# Minibinder designs against Kordiimonas molybdenum cofactor guanylyltransferase

The target was molybdenum cofactor guanylyltransferase from Kordiimonas sp., or possibly one domain of it.

Target sequence: MKGDPSPKTEKHKITGLILAGGQSRRMGRDKAGLMYRGRSLLDRATDLLKHLPVGDIVVLGREDTKYGVRDTEPHLGPARAIRNWLRRQDKPMNLLVIPVDMPELGREQLHELLAHEKGAYFHDLYLPFYVRAAKASAVHASAERMRDLISAFDLRELPVPVHWRSALMNINTPDDLLALEERQRG

Starting binder sequence: MSEYERKTRTVESYFDDLADVAREVREKGDPDARREALDVYRRYGEAYLENGYPREAVEAAVRRLEAILR

In silico complex, binder last:
């Protein structure tokens, strides 16, 4: 019988990390503040995490919001922001990382990621993902792209079922949101 | 609605969705698939408990899925 249960017990706490920093290619646009069906994208992402087995919520890149934390190197992209946040943690972190720009993302997709003990991501998507026991030291200091981050964590790649394509579709502009709302009107 | 009530409803709603999946797994009759589903649902329960969800709601929901998979 193995006699070291403490690390496993501590390893079940999950932090939900919402990537709310960075700007669209259009200067000054704030995707996190865009409205979809009466709520901002940030509020939708936050509410989604409140319906998952997530003990802490962190909104990275919008320090002026609830759960907000500053991105210490803005403009270096989400992979660097995640690594820098991990460097400030004093222990390995179980992270469920989600974007704000997937307005139809639901708990079904996120639970599918959580079903994989060591973590997972979806084919051709680098967000959302789940990683168990993430450490900044697993990620090379020069990593620049989300693919580098995902590769460094050695996550399980999952297929995207056809009926989840809308849930995992990201948007970039208010016109994209309008188009999505029109398709969802039955 | 209180935070306790919200968390209770969250667990109940999610595990109700899983009940349909569990019935499909049982109906197909593959014992490996049933064992894997049971392991996954128990791990979901553990994750909810470790992350501040009400014990009685989580345990009842998991036991319901266990019963379906038997």
């Amino acid at each position: 019988m193995k006699g070291d249960p403490s690390p496993k017990t501590e390893k079940h706490k999950i932090t939900g990390l919402i990537l709310a920093g960075g700007q669209s290619r259009r200067m000054g646009r704030d995707k996190a503040g865009l409205m979809y069906r009466g709520r901002s994208l940030l509020d939708r992402a936050t509410d989604l995490l409140k319906h998952l087995p997530v003990g802490d919520i962190v909104v990275l890149g919008r320090e002026d919001t609830k759960y907000g934390v500053r991105d210490t190197e803005p403009h270096l992209g989400p992979a660097r922001a995640i690594r820098n946040w991990l460097r400030r943690q004093d222990k390995p972190m179980n992270l469920l990382v989600i974007p704000v720009d997937m307005p139809e993302l639901g708990r079904e997709q996120l639970h599918e990621l959580l079903a994989h003990e060591k973590g997972a991501y979806f084919h051709d998507l680098y967000l959302p993902f789940y990683v168990r026991a993430a450490k900044a030291s697993a990620v090379h200091a020069s990593a620049e792209r989300m693919r580098d981050l995902i590769s460094a964590f050695d996550l399980r790649e999952l297929p995207v079922p056809v009926h989840w394509r809308s849930a995992l579709m990201n948007i970039n502009t208010p016109d994209d949101l309008l188009a999505l709302e029109e398709r969802q009107r039955g | 609605m209180s935070e306790y009530e919200r968390k209770t409803r969250t667990v109940e709603s999610y595990f109700d969705d899983l009940a349909d999946v569990a019935r499909e797994v049982r109906e197909k009759g593959d014992p490996d698939a049933r064992r894997e589903a049971l392991d996954v649902y128990r791990r979901y329960g553990e994750a909810y408990l470790e992350n501040g969800y009400p014990r009685e709601a989580v345990e009842a929901a998991v036991r319901r899925l266990e019963a379906i998979l038997r």

All structures and binding outcomes here were computed, and none was measured in an assay.

## 1. Y to N at position 14 and Y to E at position 53

Binder Y14, in the first helix, lay against target R107 and H111 and hydrogen-bonded to H111. Binder Y53, in a loop, touched target L52 and hydrogen-bonded to the backbone of K50 and L52. Modelled with the target, this design was seemingly a much weaker binder and could not be placed reliably. Losing either ring could have been responsible.

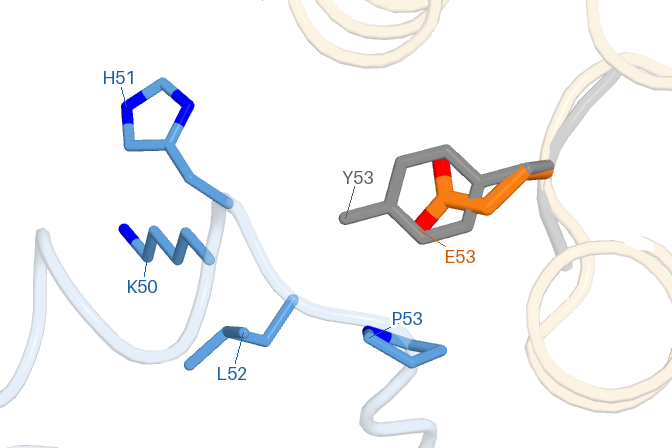
Y to E at position 53, overlaid on the parent's pose near target K50, H51, L52 and P53, with the old side chain gray, the new one orange and target residues blue. These views use one predicted model apiece and draw its polar contacts as dashes; the text counts only contacts that most of the models share.

## 2. D to T at position 17

Binder D17, in the first helix, formed a salt bridge with target R107. Swapping in T strengthened predicted binding, and this design became the parent sequence. T17 made no lasting contact, but binder E46 now touched target H12, and binder E50 hydrogen-bonded to the H12 backbone. Giving up the salt bridge may have let the second helix settle closer.

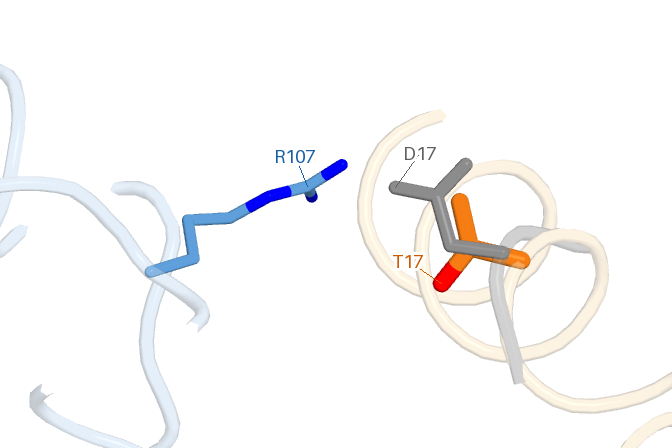
D to T at position 17, beside target R107.

## 3. T to L at position 10 and E to R at position 50

Binder T10 rested on target H51, and its backbone hydrogen-bonded to R107. Binder E50 touched target H12 and bonded to the backbone of H12 and K13. The prediction was a far worse binder, with no dependable placement. L may have crowded H51, or R may have been repelled by the lysine-rich loop.

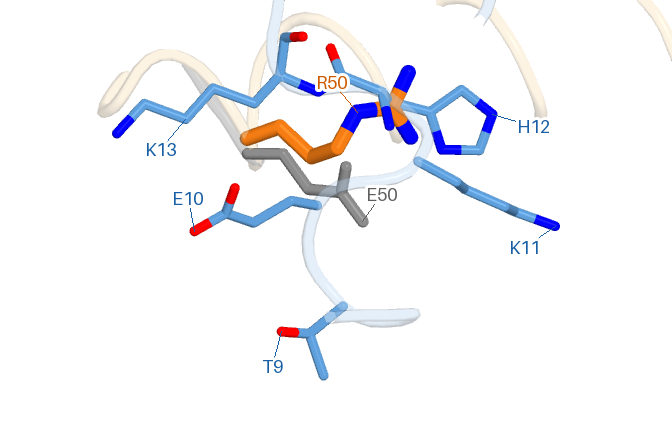
E to R at position 50, overlaid on the parent's pose near target T9 through K13.

## 4. R to W at position 43

Binder R43, in the second helix, hydrogen-bonded to the backbone of target A115. Predicted binding was diminished by the change. W43 lay against target H12, L114 and A115 and bonded to the L114 backbone, while binder Y44 lost touch with L114. The bulky ring probably gained its contacts at its neighbour's expense.

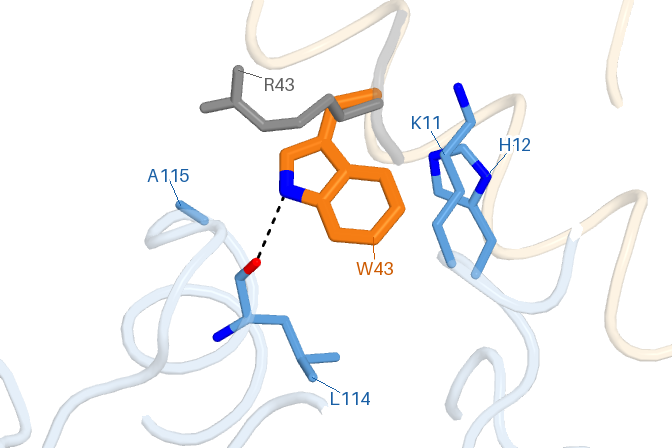
R to W at position 43, with target K11, H12, L114 and A115.

## 5. A to S at position 47

Binder A47, in the second helix, sat against target P53. In the modelled complex, the S variant appeared much weaker and found no reliable pose. Its hydroxyl may have been costly to bury against the nonpolar proline ring.

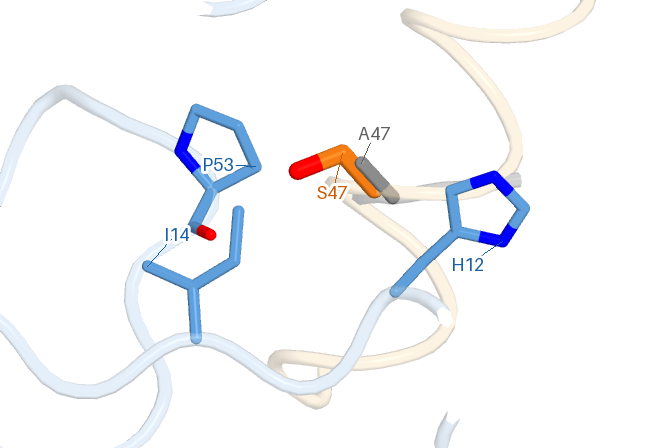
A to S at position 47, overlaid on the parent's pose near target H12, I14 and P53.

## 6. Y to L at position 14

In the parent sequence, binder Y14 lay against target R107 and H111. Swapping in L was predicted to leave a far weaker binder, whose position was uncertain. A branched aliphatic side chain probably suited these flat, polar groups less well than a polar ring.

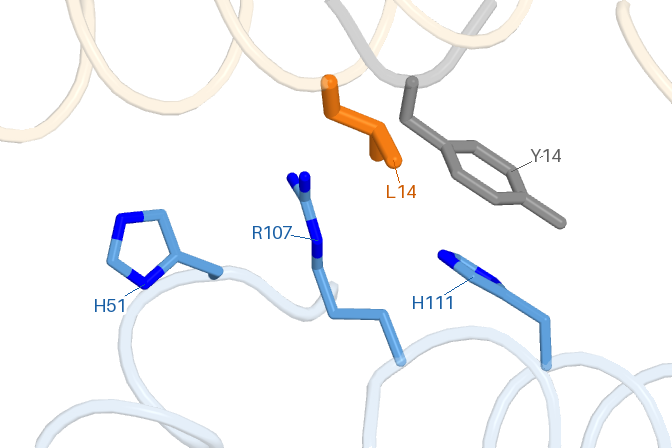
Y to L at position 14, with target H51, R107 and H111.

## 7. R to Q at position 6

Binder R6, in the first helix, hydrogen-bonded to the backbone of target K50. The computed result was a worse binder. Q6 held no steady contact, suggesting that the length or charge of R was needed to engage that backbone.

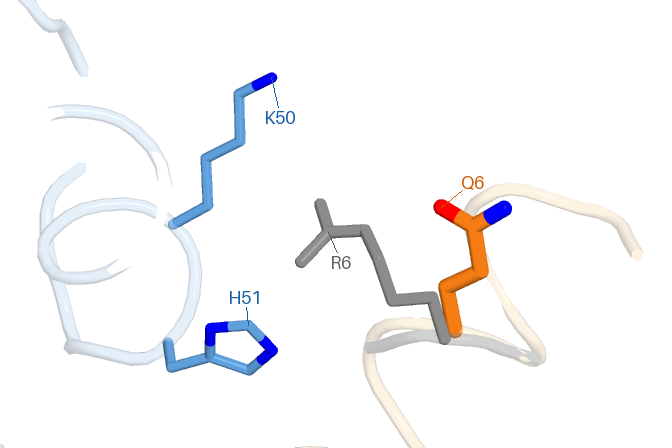
R to Q at position 6, with target K50 and H51.

## 8. N to V at position 51

Binder N51, in the second helix, nestled against target K13, P53, V54 and G55 and hydrogen-bonded to the backbone of H12, I14, P53 and G55. Predicted binding was sharply diminished, and no trustworthy pose emerged. An amide both donates and accepts hydrogen bonds, so V probably left the backbone of these loops without a partner.

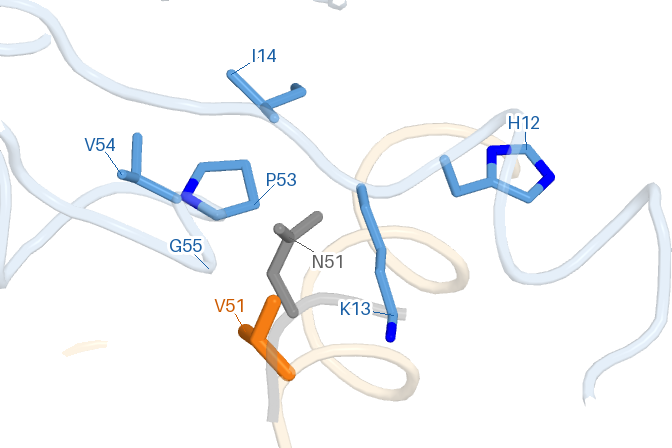
N to V at position 51, with target H12, K13, I14, P53, V54 and G55.

## 9. Y to K at position 44

Binder Y44 covered H111, L114 and A115 on a target helix and hydrogen-bonded to the H111 backbone. The K variant was modelled as a much weaker binder with no settled placement. A flexible, charged chain was probably a poor substitute for a broad ring on this largely nonpolar patch.

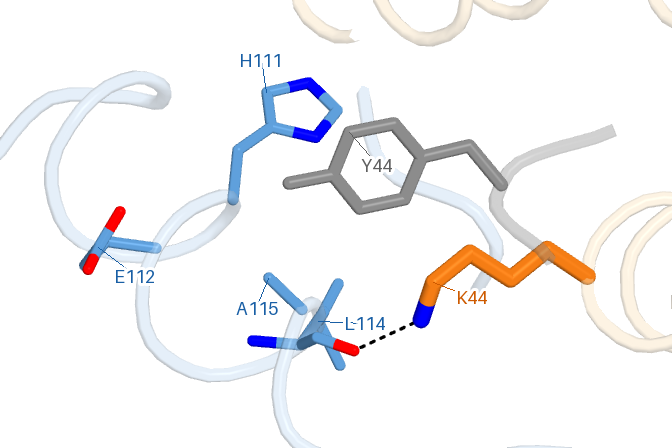
Y to K at position 44, with target H111, E112, L114 and A115.

## 10. Y to F at position 53

Binder Y53 touched target L52 and bonded to the backbone of K50 and L52. Swapping in F gave a stronger predicted binder, which became the parent sequence. F53 kept the L52 contact without the hydrogen bonds. Binder R43 gained contact with target E117, while binder E50 lost its bond to the H12 backbone. The ring apparently mattered more than the hydroxyl, whose bonds may not have repaid the cost of shedding water.

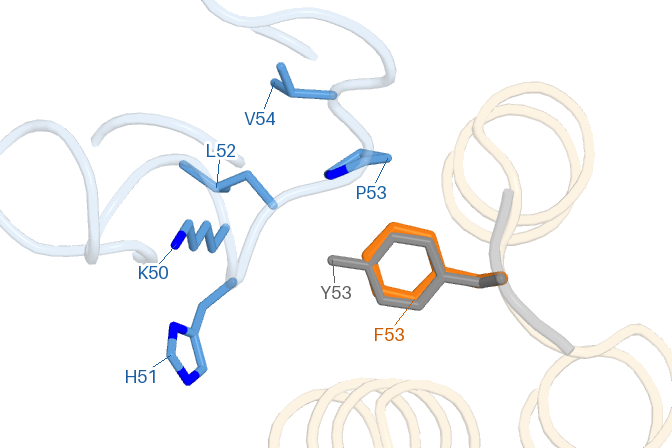
Y to F at position 53, with target K50 through V54.

## 11. Y to F at position 48

Binder Y48, in the second helix, touched target L52, P53 and H111 and hydrogen-bonded to H111 and the H51 backbone. The prediction was a far worse binder that could not be positioned with confidence. Unlike the hydroxyl at position 53, this one seemed important in this parent sequence, perhaps because it linked neighbouring target helices.

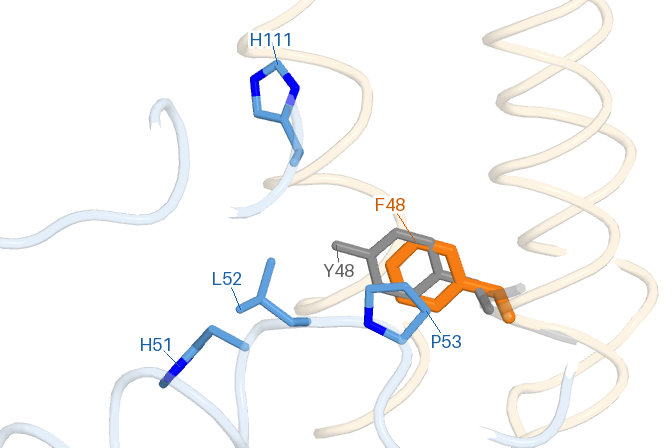
Y to F at position 48, with target H51, L52, P53 and H111.

## 12. Y to H at position 14 and E to N at position 46

Binder Y14 lay against target R107 and H111, while binder E46 had no steady contact in this parent sequence. Predicted binding was greatly enhanced, and both changes were carried forward.

H14 touched and hydrogen-bonded to target H111, while N46 made no lasting contact. Binder R6 gained contact with target H51, and binder F53 with target P53. Binder Y48 lost its L52 contact and its bonds to H51 and H111, so those were not essential in every setting. The smaller polar ring may have let the binder reseat, although neither change was tested alone.

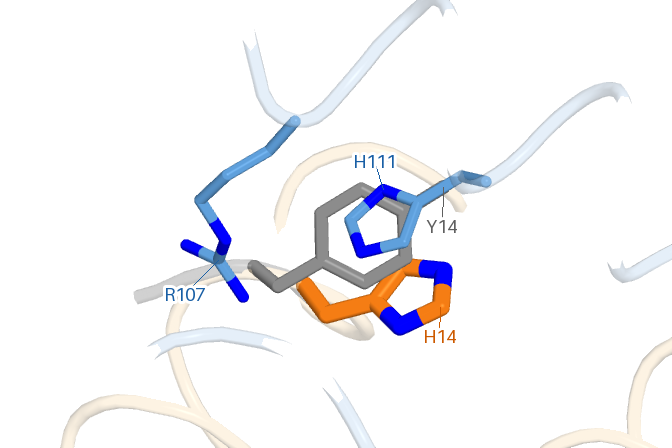
Y to H at position 14, with target R107 and H111.

## 13. Y to M at position 44 and Y to H at position 48

Binder Y44 still covered target H111, L114 and A115 and bonded to the H111 backbone, while binder Y48 rested on target P53. The modelled variant appeared much weaker and had no reliable pose. Reduced aromatic surface was a plausible cause, though the effects of the two changes could not be separated.

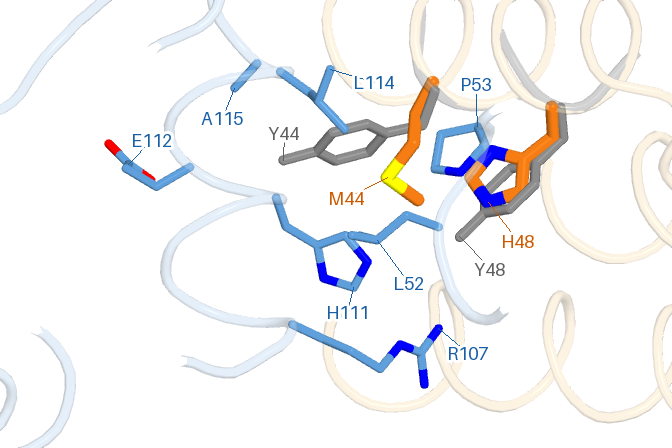
Y to M at position 44 and Y to H at position 48, overlaid on the parent's pose near target L52, P53, R107, H111, E112, L114 and A115.

## 14. H to F at position 14 and N to E at position 46

Binder H14 touched and hydrogen-bonded to target H111, and binder N46 had no steady partner. These swaps were predicted to leave a far weaker binder.

F14 touched H111 without the hydrogen bond, and E46 only grazed target H12. Binder Y48 regained its L52 contact and H111 bond, but binder R6, V40 and F53 lost contact with target H51, A115 and P53, respectively. This largely undid the rearrangement in design 12, consistent with a preference for a polar ring at position 14, though E46 may have contributed.

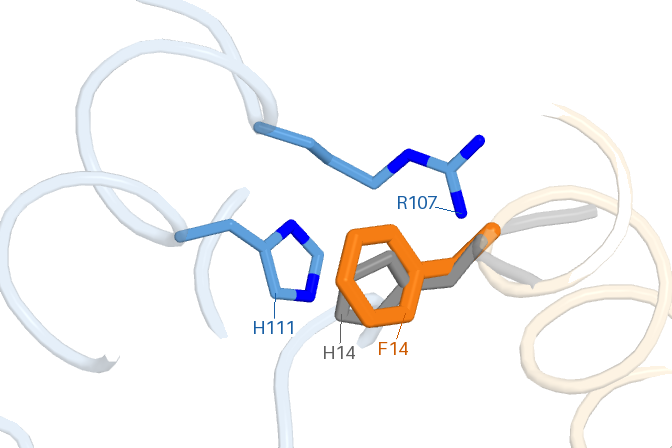
H to F at position 14, with target R107 and H111.

## 15. T to R at position 10 and N to R at position 51

Binder T10 touched target H51 and bonded through its backbone to R107. Binder N51 fitted against target K13, I14 and P53 through G55, bonding to the backbone of I14, P53 and G55. The computed result was a far worse binder with no credible placement. R was probably too long to reproduce the amide's bonds, and at position 10 it may also have repelled R107.

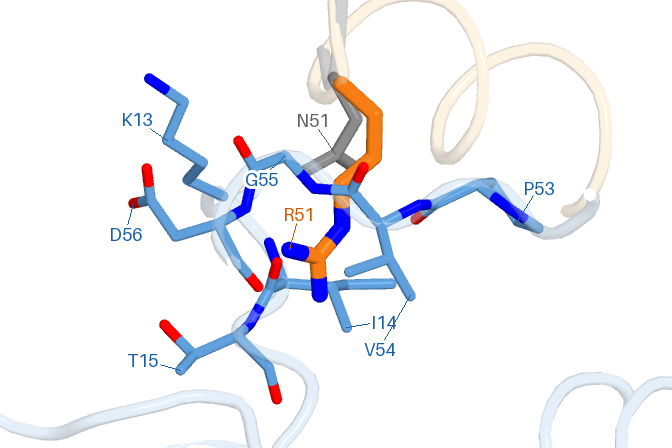
N to R at position 51, overlaid on the parent's pose near target K13 through T15 and P53 through D56.

## 16. A to I at position 47

Binder A47 sat against target P53. Predicted binding was diminished by the change. I47 kept that contact and reached target H12, but binder F53 lost touch with target L52. Together with the S variant, this suggested a site suited to a side chain both small and nonpolar.

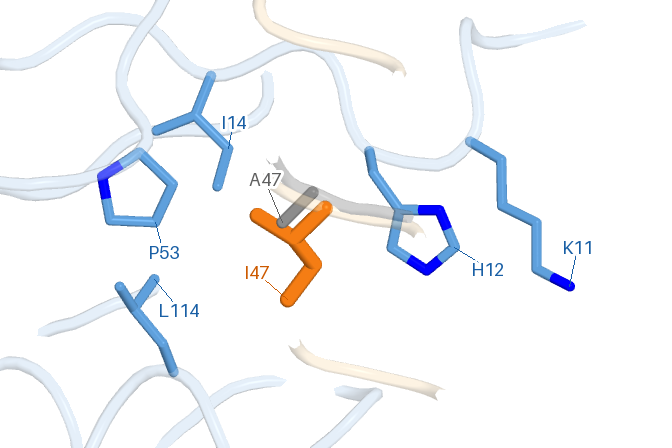
A to I at position 47, with target K11, H12, I14, P53 and L114.

## What the predictions favored

Design 12 was the best overall, with a confidently modelled interface and far better predicted binding than the start. It carried D to T at position 17, Y to F at position 53, Y to H at position 14 and E to N at position 46.

Final binder sequence: MSEYERKTRTVESHFDTLADVAREVREKGDPDARREALDVYRRYGNAYLENGFPREAVEAAVRRLEAILR

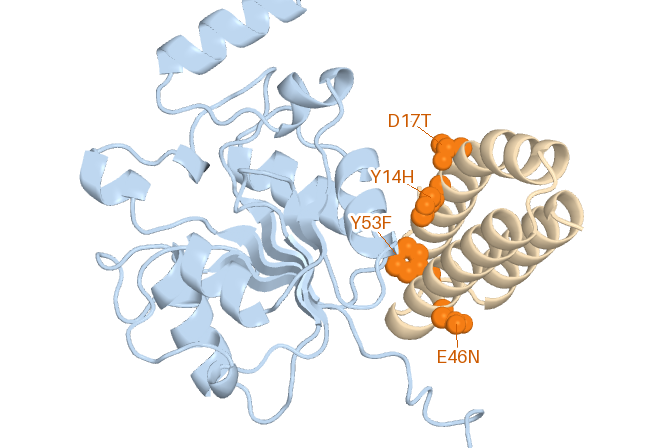
The final complex, with the target pale blue, the binder pale orange and side chains that differ from the start shown as orange spheres.

In the binder's second helix, the predictions favored the N51 amide against the target's loop backbone, Y44 over target H111, L114 and A115, and a small, nonpolar A47 beside Y48 on target P53. They also favored R43 near target A115 and E117, and a nonpolar ring at loop position 53 against target L52 and P53.

In the first helix, they favored a long, basic R6 reaching the target K50 backbone and a polar ring at position 14 facing target H111, best as H accompanied by N46. Binder T10 and S13 hydrogen-bonded to target R107, but neither was changed alone.

The predictions argued against added bulk at positions 43 and 47, a hydroxyl at 47, an aliphatic side chain at 14, and replacing Y44, Y48 or N51. They did not reward keeping every polar contact, since modelled binding improved without the D17 salt bridge or the Y53 hydrogen bonds.